The target was a bacterial anti-sigma factor antagonist.

Target sequence: MEITCQQVSDVTLIKVQGRIDHRTATDFGNALKPHLNQCKAGEYKKFIIDLGGVDFMTSAGLRVLMTAAKACDKQKGEVAVAALRPGIKEIFRISRFDLVFRVFSTVKSALENLSPDAAANYKEV

Starting minibinder sequence: SSEREELARILQRLLESGNEEEFEAFLRFVVERSEDALLLIGRILLEFFDRTHDPRFRRRVKRFMFIWYDVRIEVAERREARRRR

A model of the two together, with the target as the first chain:
């Protein structure tokens, strides 16, 4: 599992690649934690978690995502997920994670919704 | 009256009180008897969330949904742990 972080204007974009299971969930949580502690209005409080590189996720990964949603909700920050692959998208649908996460089909559409300035500065790779 | 109507009345009372500990205890009681009832509770909470315009009530429903997710993830974790044995 690989995690990269990119700042696009006022949005923190976190890209995850690989599997999220009981072996990797701690690393996933640790990568998110510094950003979650800054979930306040007016300061890089907009997060997009790009799950487009994730082909497998267990309940351990869902717990990390839930912890992130709770932390952001408590501090009135914004967190979105983007680019869910079909299998992960189905898990989100069944679990109704769309109530606690803003879910977008693409990173660009998430950026357009959360921060027009970030969307204008975002370059496709 | 139906199981859904009874659950909705119980959830309405819990949401009005805002007692998160009582709601969690209720969920844990329900899940031991029926995972289908757990899923139905989630749908009812969604309907409350969709119908309200009051920001304070929406946040309370959302906090109940967080608790609901905790219980549901715990069930999935138990199932996954059994498969690893």
């Amino acid at each position: 599992m690989e995690i990269t972080c990119q700042q696009v204007s006022d949005v923190t974009l976190i890209k995850v690649q690989g599997r999220i299971d009981h072996r990797t969930a701690t690393d996933f949580g640790n990568a998110l934690k510094p950003h979650l502690n800054q979930c306040k209005a007016g300061e890089y409080k907009k997060f997009i978690i790009d799950l487009g590189g994730v082909d497998f996720m267990t309940s351990a990964g869902l717990r990390v995502l839930m912890t992130a949603a709770k932390a952001c909700d408590k501090q009135k920050g914004e967190v979105a997920v983007a680019a869910l692959r079909p299998g992960i998208k189905e898990i989100f649908r069944i679990s109704r994670f769309d109530l606690v996460f803003r879910v977008f089909s693409t990173v660009k559409s998430a950026l357009e919704n959360l921060s027009p300035d970030a969307a204008a500065n975002y370059k496709e790779v | 009256s139906s199981e859904r109507e009874e659950l909705a009345r119980i959830l309405q009372r819990l949401l009005e009180s805002g007692n998160e500990e009582e709601f969690e205890a209720f969920l844990r009681f329900v899940v031991e008897r029926s995972e289908d009832a757990l899923l139905l509770i989630g749908r009812i909470l969604l309907e409350f969330f969709d119908r309200t315009h009051d920001p304070r009530f929406r946040r309370r429903v959302k906090r109940f949904m967080f608790i609901w997710y905790d219980v549901r993830i715990e069930v999935a974790e138990r199932r996954e742990a059994r498969r690893r044995r």

Every structure and binding outcome here came from computation rather than from measurement.

## Position 69

The substitution p.Tyr69Leu fell in helix 4 of the starting binder, which could not be placed reliably on the target, so the tyrosine's contacts were unknown. The mutant ranked higher and became the parent sequence. Leu69 nestled against target Met66, Arg96, Phe97 and Val100, a largely hydrophobic patch that probably accommodated a smaller, nonpolar side chain more easily than tyrosine.

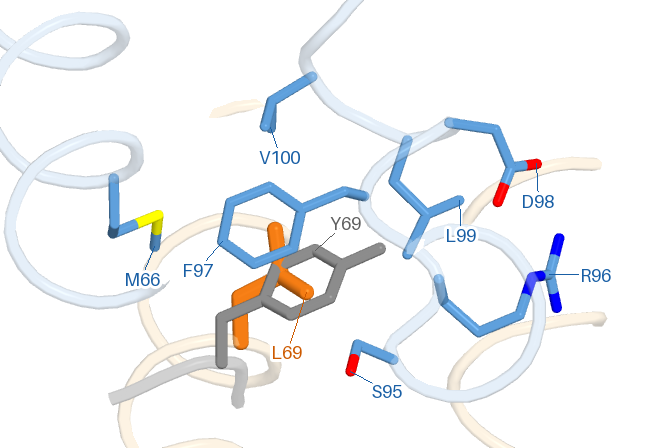
The p.Tyr69Leu site, with the old side chain in gray, the new one in orange and target residues, including Met66, Arg96, Phe97 and Val100, in blue. Dashes in these pictures mark polar contacts in a single prediction; a bond that most other predictions lack is treated as absent in the text.

## Position 68

In helix 4, p.Trp68Leu replaced a ring that rested on target Arg96 and Leu99. Computed binding stayed about level, and the parent sequence was kept. Leu68 only grazed target Leu99, suggesting that the tryptophan's broader packing had contributed little.

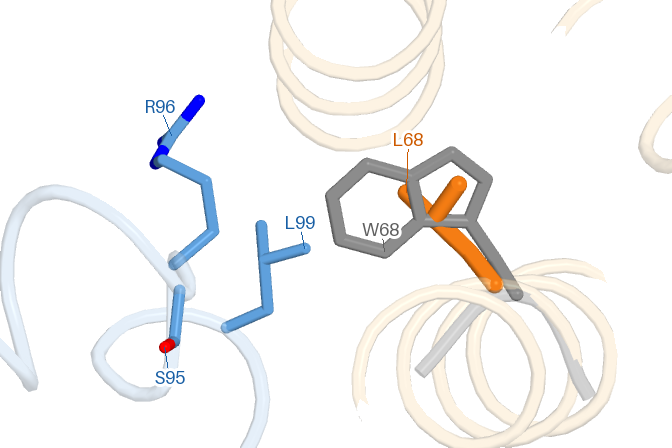
The p.Trp68Leu substitution beside target Ser95, Arg96 and Leu99.

## Positions 42 and 80

This mutant combined p.Gly42Met in helix 3 with p.Glu80Leu in helix 4. Gly42 had brushed target Arg96 and Leu99, while Glu80 had lain against target Thr58 and Ser59, hydrogen-bonding to the serine's backbone and side chain. The pair ranked far lower and was dropped. The binder no longer had a dependable placement. Leucine could not supply glutamate's hydrogen bonds, and methionine may have crowded the interface, but neither effect was isolated.

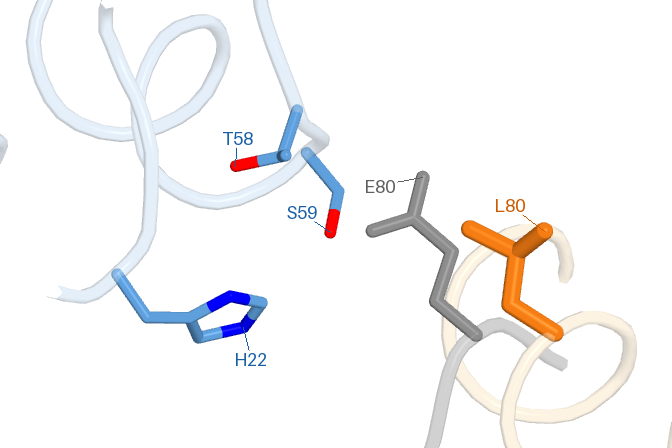
Target His22, Thr58 and Ser59 around p.Glu80Leu.

## Positions 65 and 68

The helix 4 substitutions p.Met65Lys and p.Trp68Tyr changed residues that both touched target Leu99, with the tryptophan also reaching target Arg96. Together they were predicted to stabilize the complex and were carried forward. Both new residues preserved that packing, and Lys65 added a hydrogen bond to the backbone of target Leu99. That bond may have helped, though the tyrosine's share could not be separated.

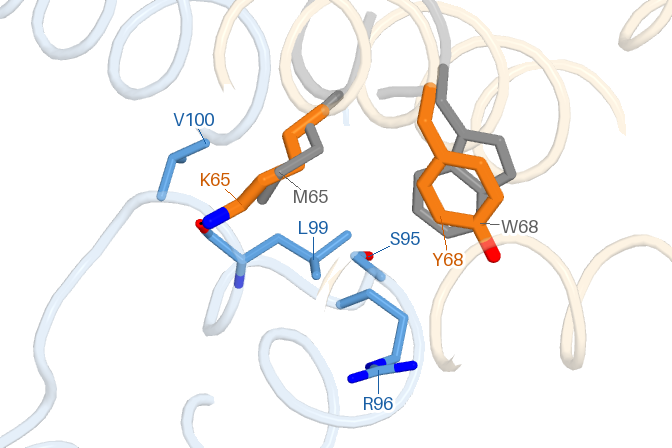
The p.Trp68Tyr and p.Met65Lys sites with target Arg96, Leu99 and Val100.

## Positions 69 and 74

Two helix 4 side chains were shortened by p.Leu69Ala and p.Glu74Asp. Leu69 had contacted target Met66, Arg96, Phe97, Leu99 and Val100, whereas Glu74 had scarcely reached target Arg63. The ranking was essentially unchanged, so the parent sequence stood.

Ala69 retained only target Met66. Asp74 formed a salt bridge with target Arg63 as binder Asp70 lost its own, and binder Arg72 gained packing against target Ser95. Either the new contacts offset the losses, or position 69 did not need leucine's full bulk.

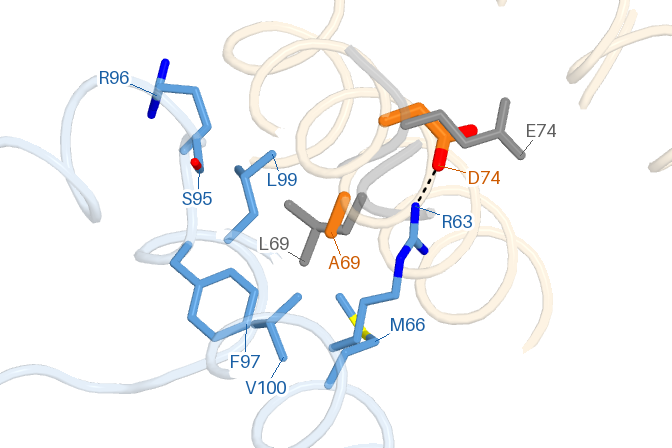
The p.Leu69Ala and p.Glu74Asp sites with target Arg63, Met66, Arg96 and Phe97.

## Positions 72 and 73

Further along helix 4, p.Arg72His was paired with p.Ile73Gln. Arg72 had hydrogen-bonded to the backbone of target Ile94, and Ile73 had sat among target Leu62, Arg63, Met66 and Phe97. Computed binding went down sharply, and neither was kept.

His72 lay against target Ser95 and Arg96 without the hydrogen bond, while Gln73 lost target Leu62 and Phe97. Binder Phe66 and Glu80 also shed contacts. A polar amide in a hydrophobic site, histidine's shorter reach, or both may have unsettled the helix.

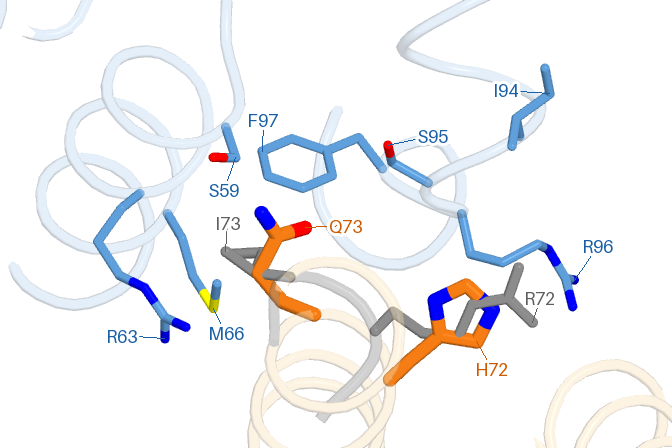
Target Arg63, Met66, Ile94 and Phe97 near p.Ile73Gln and p.Arg72His.

## Positions 39 and 46

In helix 3, p.Leu39Asp and p.Leu46Arg introduced charges where Leu39 had skimmed target Arg96 and Leu46 had leaned on target Leu99. The modelled interaction got stronger, and both entered the parent sequence. Asp39 made a salt bridge with target Arg96. Arg46 still touched target Leu99 and engaged target Asp98 through a salt bridge and a backbone hydrogen bond. Complementary charge at either site or both was the likely reason.

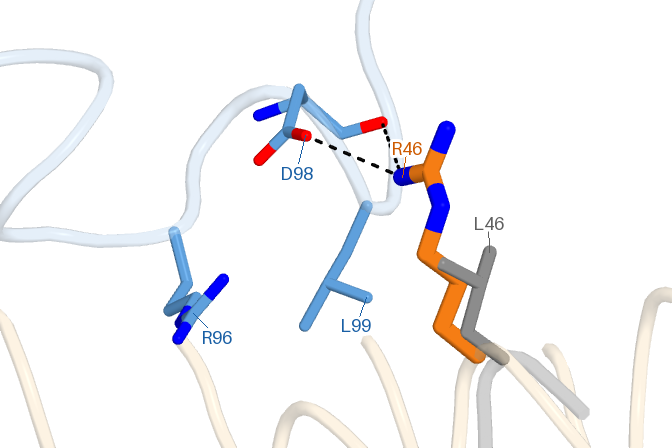
The p.Leu46Arg substitution beside target Arg96, Asp98 and Leu99.

## Positions 59 and 80

This mutant carried p.Arg59Gln and p.Glu80Arg, toward opposite ends of helix 4. Arg59 had no persistent partner, while Glu80 had engaged target Thr58 and Ser59. The combination was predicted to diminish binding greatly and was discarded.

Arg80 made no lasting contact, and binder Arg46, Asp70 and Ile73 lost interactions too. New hydrogen bonds from Gln59 to target Asp73 and from binder Glu77 to target Ser59 did not compensate. Arginine probably could not stand in for glutamate as a hydrogen-bond acceptor.

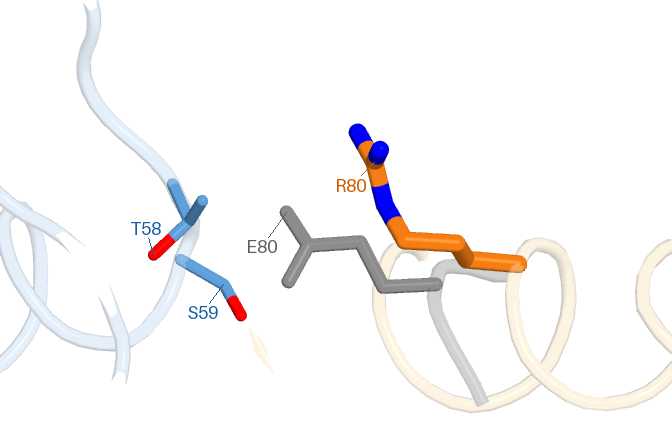
Target Thr58 and Ser59 next to p.Glu80Arg.

## Position 59

On its own, p.Arg59Leu replaced the helix 4 arginine that lacked a regular target partner. The mutant ranked about the same and was not adopted. Leu59 found no partner either, consistent with a position peripheral to the interface.

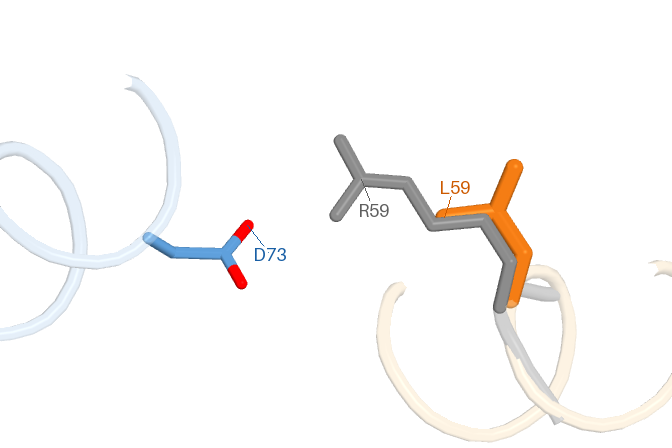
The p.Arg59Leu site with target Asp73.

## Positions 65 and 76

In helix 4, p.Lys65Met restored the original methionine, alongside p.Ala76Ile. Lys65 had touched target Leu99 and bonded to its backbone, and Ala76 had only just reached target Ser59. Computed binding went up, making this mutant the parent sequence.

Met65 kept the packing without the hydrogen bond, and Ile76 settled against target Ser95. Binder Arg72 gained contact with target Arg96, although binder Arg46 lost its salt bridge. The added packing plausibly outweighed the polar losses, and the lysine's bond appeared dispensable.

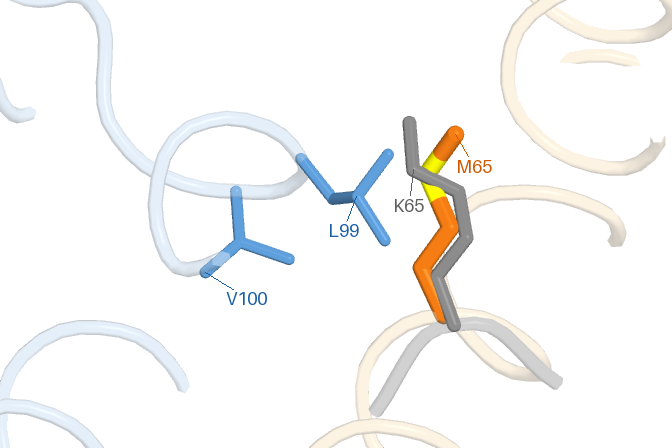
The p.Lys65Met substitution beside target Leu99 and Val100.

## Positions 77 and 80

The substitutions p.Glu77Arg and p.Glu80Met removed two acids from helix 4. Glu77 had formed a salt bridge with target Arg63, and Glu80 had hydrogen-bonded to target Ser59. They were predicted to destabilize the complex and were left behind. Arg77 rested on target Ser59, Met80 met target Thr58 and Ile91, and binder Ile73 and Ile76 gained contacts. This extra packing apparently could not replace the acids' polar interactions.

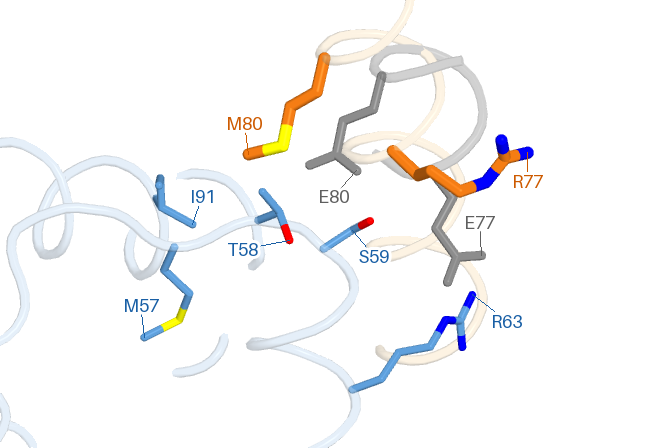
Target Thr58, Ser59, Arg63 and Ile91 around p.Glu80Met and p.Glu77Arg.

## Positions 43 and 70

Here p.Arg43Asp in helix 3 accompanied p.Asp70Glu in helix 4. Arg43 had made glancing contact with target Arg96, while Asp70 had salt bridges to target Arg63 and Lys70. The pair was predicted to boost binding and joined the parent sequence.

Asp43 formed a salt bridge with target Arg96, Glu70 kept only the bridge to target Arg63, and binder Leu69 lost touch with target Met66. Turning a like charge into an opposite one at position 43 was a plausible explanation, although it was never tested alone.

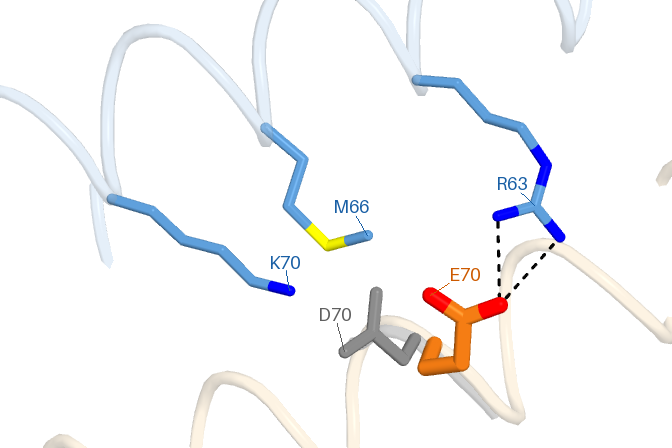
The p.Asp70Glu site with target Arg63, Met66 and Lys70.

## Positions 61 and 66

Two helix 4 residues were enlarged by p.Val61Ile and p.Phe66Trp. Val61 had no consistent contact, whereas Phe66 had fitted among target Met66, Ala69, Lys70, Asp73 and Val100. The mutant ranked lower and was set aside. Ile61 remained off the interface, Trp66 touched the same residues as phenylalanine, and binder Arg72 lost its packing against target Arg96. These small contact changes did not clearly explain the decline.

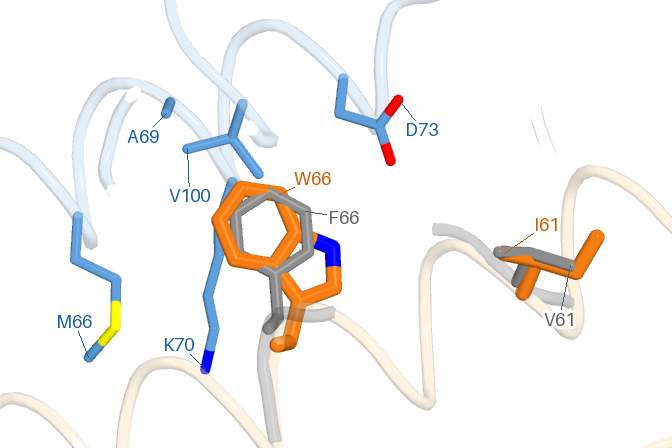
The p.Phe66Trp and p.Val61Ile sites with target Met66, Ala69, Lys70, Asp73 and Val100.

## Positions 72 and 80

This mutant combined p.Arg72Tyr and p.Glu80Leu in helix 4. Arg72 had bonded to the backbone of target Ile94 and lain along target Arg96, and Glu80 had bonded to target Ser59. The modelled interaction got much weaker, so the parent sequence remained.

Tyr72 merely rested against target Ser95 and Arg96, and Leu80 had no stable partner. Binder Glu77 picked up target Ser59, but binder Arg46 lost its bond to target Asp98. Losing hydrogen bonds to the target's backbone probably drove the fall.

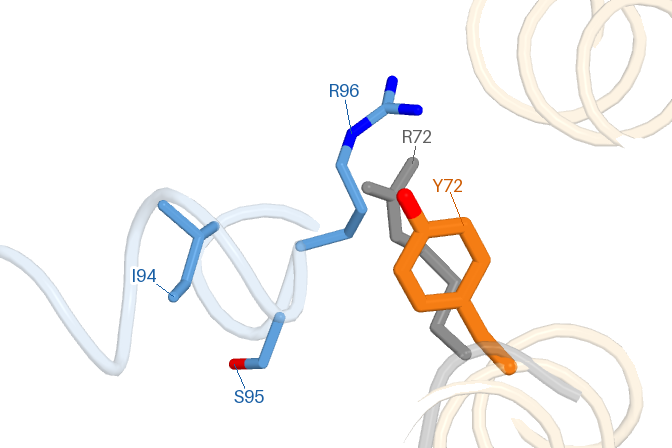
Target Ile94, Ser95 and Arg96 beside p.Arg72Tyr.

## Positions 66 and 76

In helix 4, p.Phe66Leu replaced the ring lying among target Met66, Ala69, Lys70, Asp73 and Val100, while p.Ile76Thr changed a residue touching target Ser95. Computed binding went down, and both were dropped. Leu66 missed target Ala69 and Lys70, and Thr76 only brushed target Ser59 and Leu62. The smaller side chains likely filled their sites less well, even though binder Leu69 and Glu70 gained contacts.

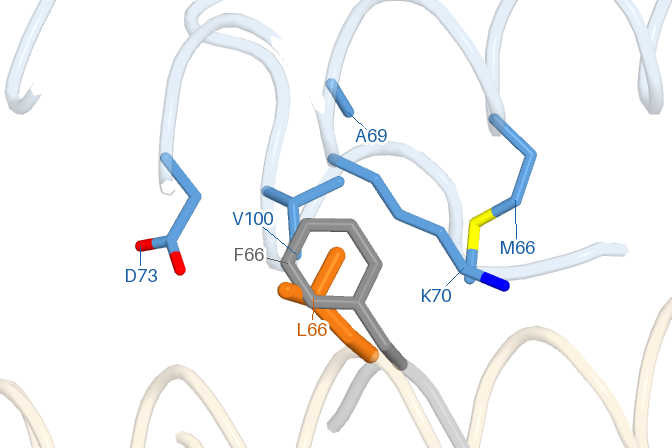
The p.Phe66Leu substitution among target Met66, Ala69, Lys70, Asp73 and Val100.

## Positions 65 and 77

The helix 4 substitutions p.Met65Tyr and p.Glu77Asn replaced a methionine resting on target Leu99 and a glutamate salt-bridged to target Arg63. They were predicted to diminish binding and were not retained.

Tyr65 hydrogen-bonded to the backbone of target Arg96 and touched target Leu99 and Val100, while Asn77 bonded to target Ser59. Binder Asp39, Lys62 and Leu69 also gained contacts. The lost charge pair with target Arg63 may have outweighed all of these, though a cost from tyrosine could not be excluded.

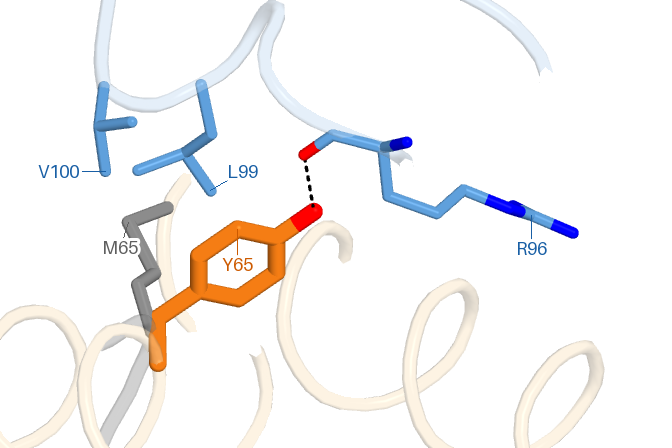
Target Arg96, Leu99 and Val100 around p.Met65Tyr.

## Positions 66 and 68

Two helix 4 aromatics were exchanged in p.Phe66Met and p.Tyr68Asp. Phe66 had occupied its site between target Met66, Ala69, Lys70, Asp73 and Val100, and Tyr68 had covered target Arg96 and Leu99. The mutant ranked far lower, leaving the parent sequence in place.

The new methionine lost target Ala69 and Lys70, and Asp68 hardly reached target Leu99. Binder Lys62 lost its salt bridge to target Asp73, while binder Arg72 lost its backbone bond and sat near the like-charged target Arg96. Since leucine had been tolerated at position 68, aspartate's charge or the missing ring at 66 seemed likelier causes than the missing ring at 68.

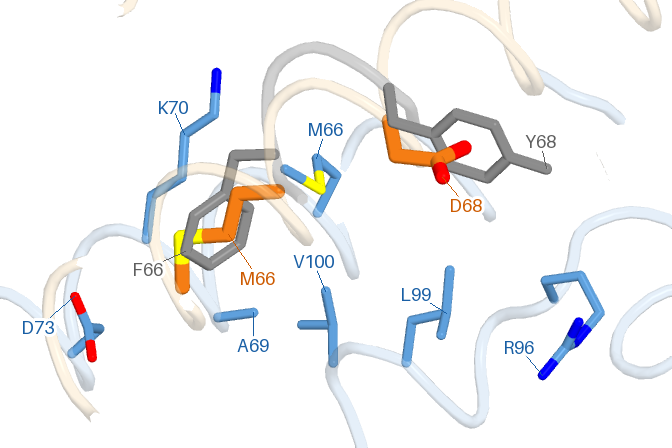
The p.Phe66Met and p.Tyr68Asp sites with target Met66, Ala69, Lys70, Arg96 and Leu99.

## The overall design and the target's preferences

The best design came from the mutant that added p.Arg43Asp and p.Asp70Glu. It also carried p.Leu39Asp, p.Leu46Arg, p.Trp68Tyr, p.Tyr69Leu and p.Ala76Ile, and it ranked far higher than the start, with a confidently predicted interface.

Final sequence: SSEREELARILQRLLESGNEEEFEAFLRFVVERSEDALDLIGDILREFFDRTHDPRFRRRVKRFMFIYLEVRIEVIERREARRRR

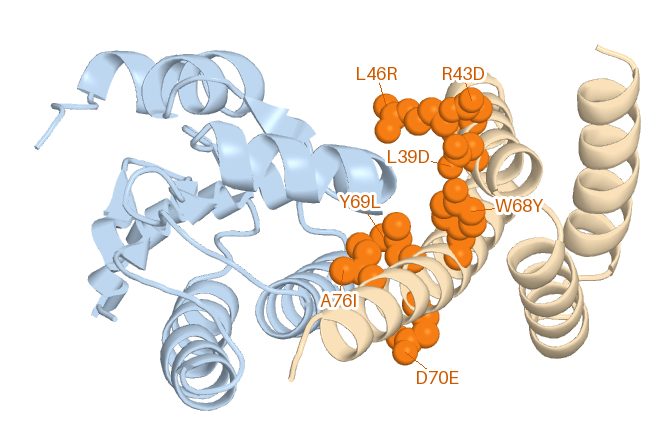
The whole final complex, with the target in pale blue, the binder in pale orange and side chains that differ from the start as orange spheres.

The predictions favored a hydrophobic face on binder helix 4, with Phe66, Leu69 and Ile73 covering the area around target Met66, Phe97 and Val100, flanked by binder Met65, Tyr68 and Ile76. Around it they favored complementary charges: binder Asp43 toward target Arg96, binder Glu70 and Glu77 toward target Arg63, and binder Lys62 toward target Asp73. Binder Arg46, Arg72 and Glu80 supplied hydrogen bonds to the target's backbone at Asp98, Ile94 and Ser59, respectively.

On the binder, the predictions disfavored tyrosine at 69 and every mutant that replaced Phe66, Arg72, Ile73, Glu77 or Glu80, even when new contacts appeared. Those replacements, like the aspartate at 68, always came with another substitution, so their individual costs remained inferences. The most repeated signals were to keep phenylalanine at 66 and glutamate at 80.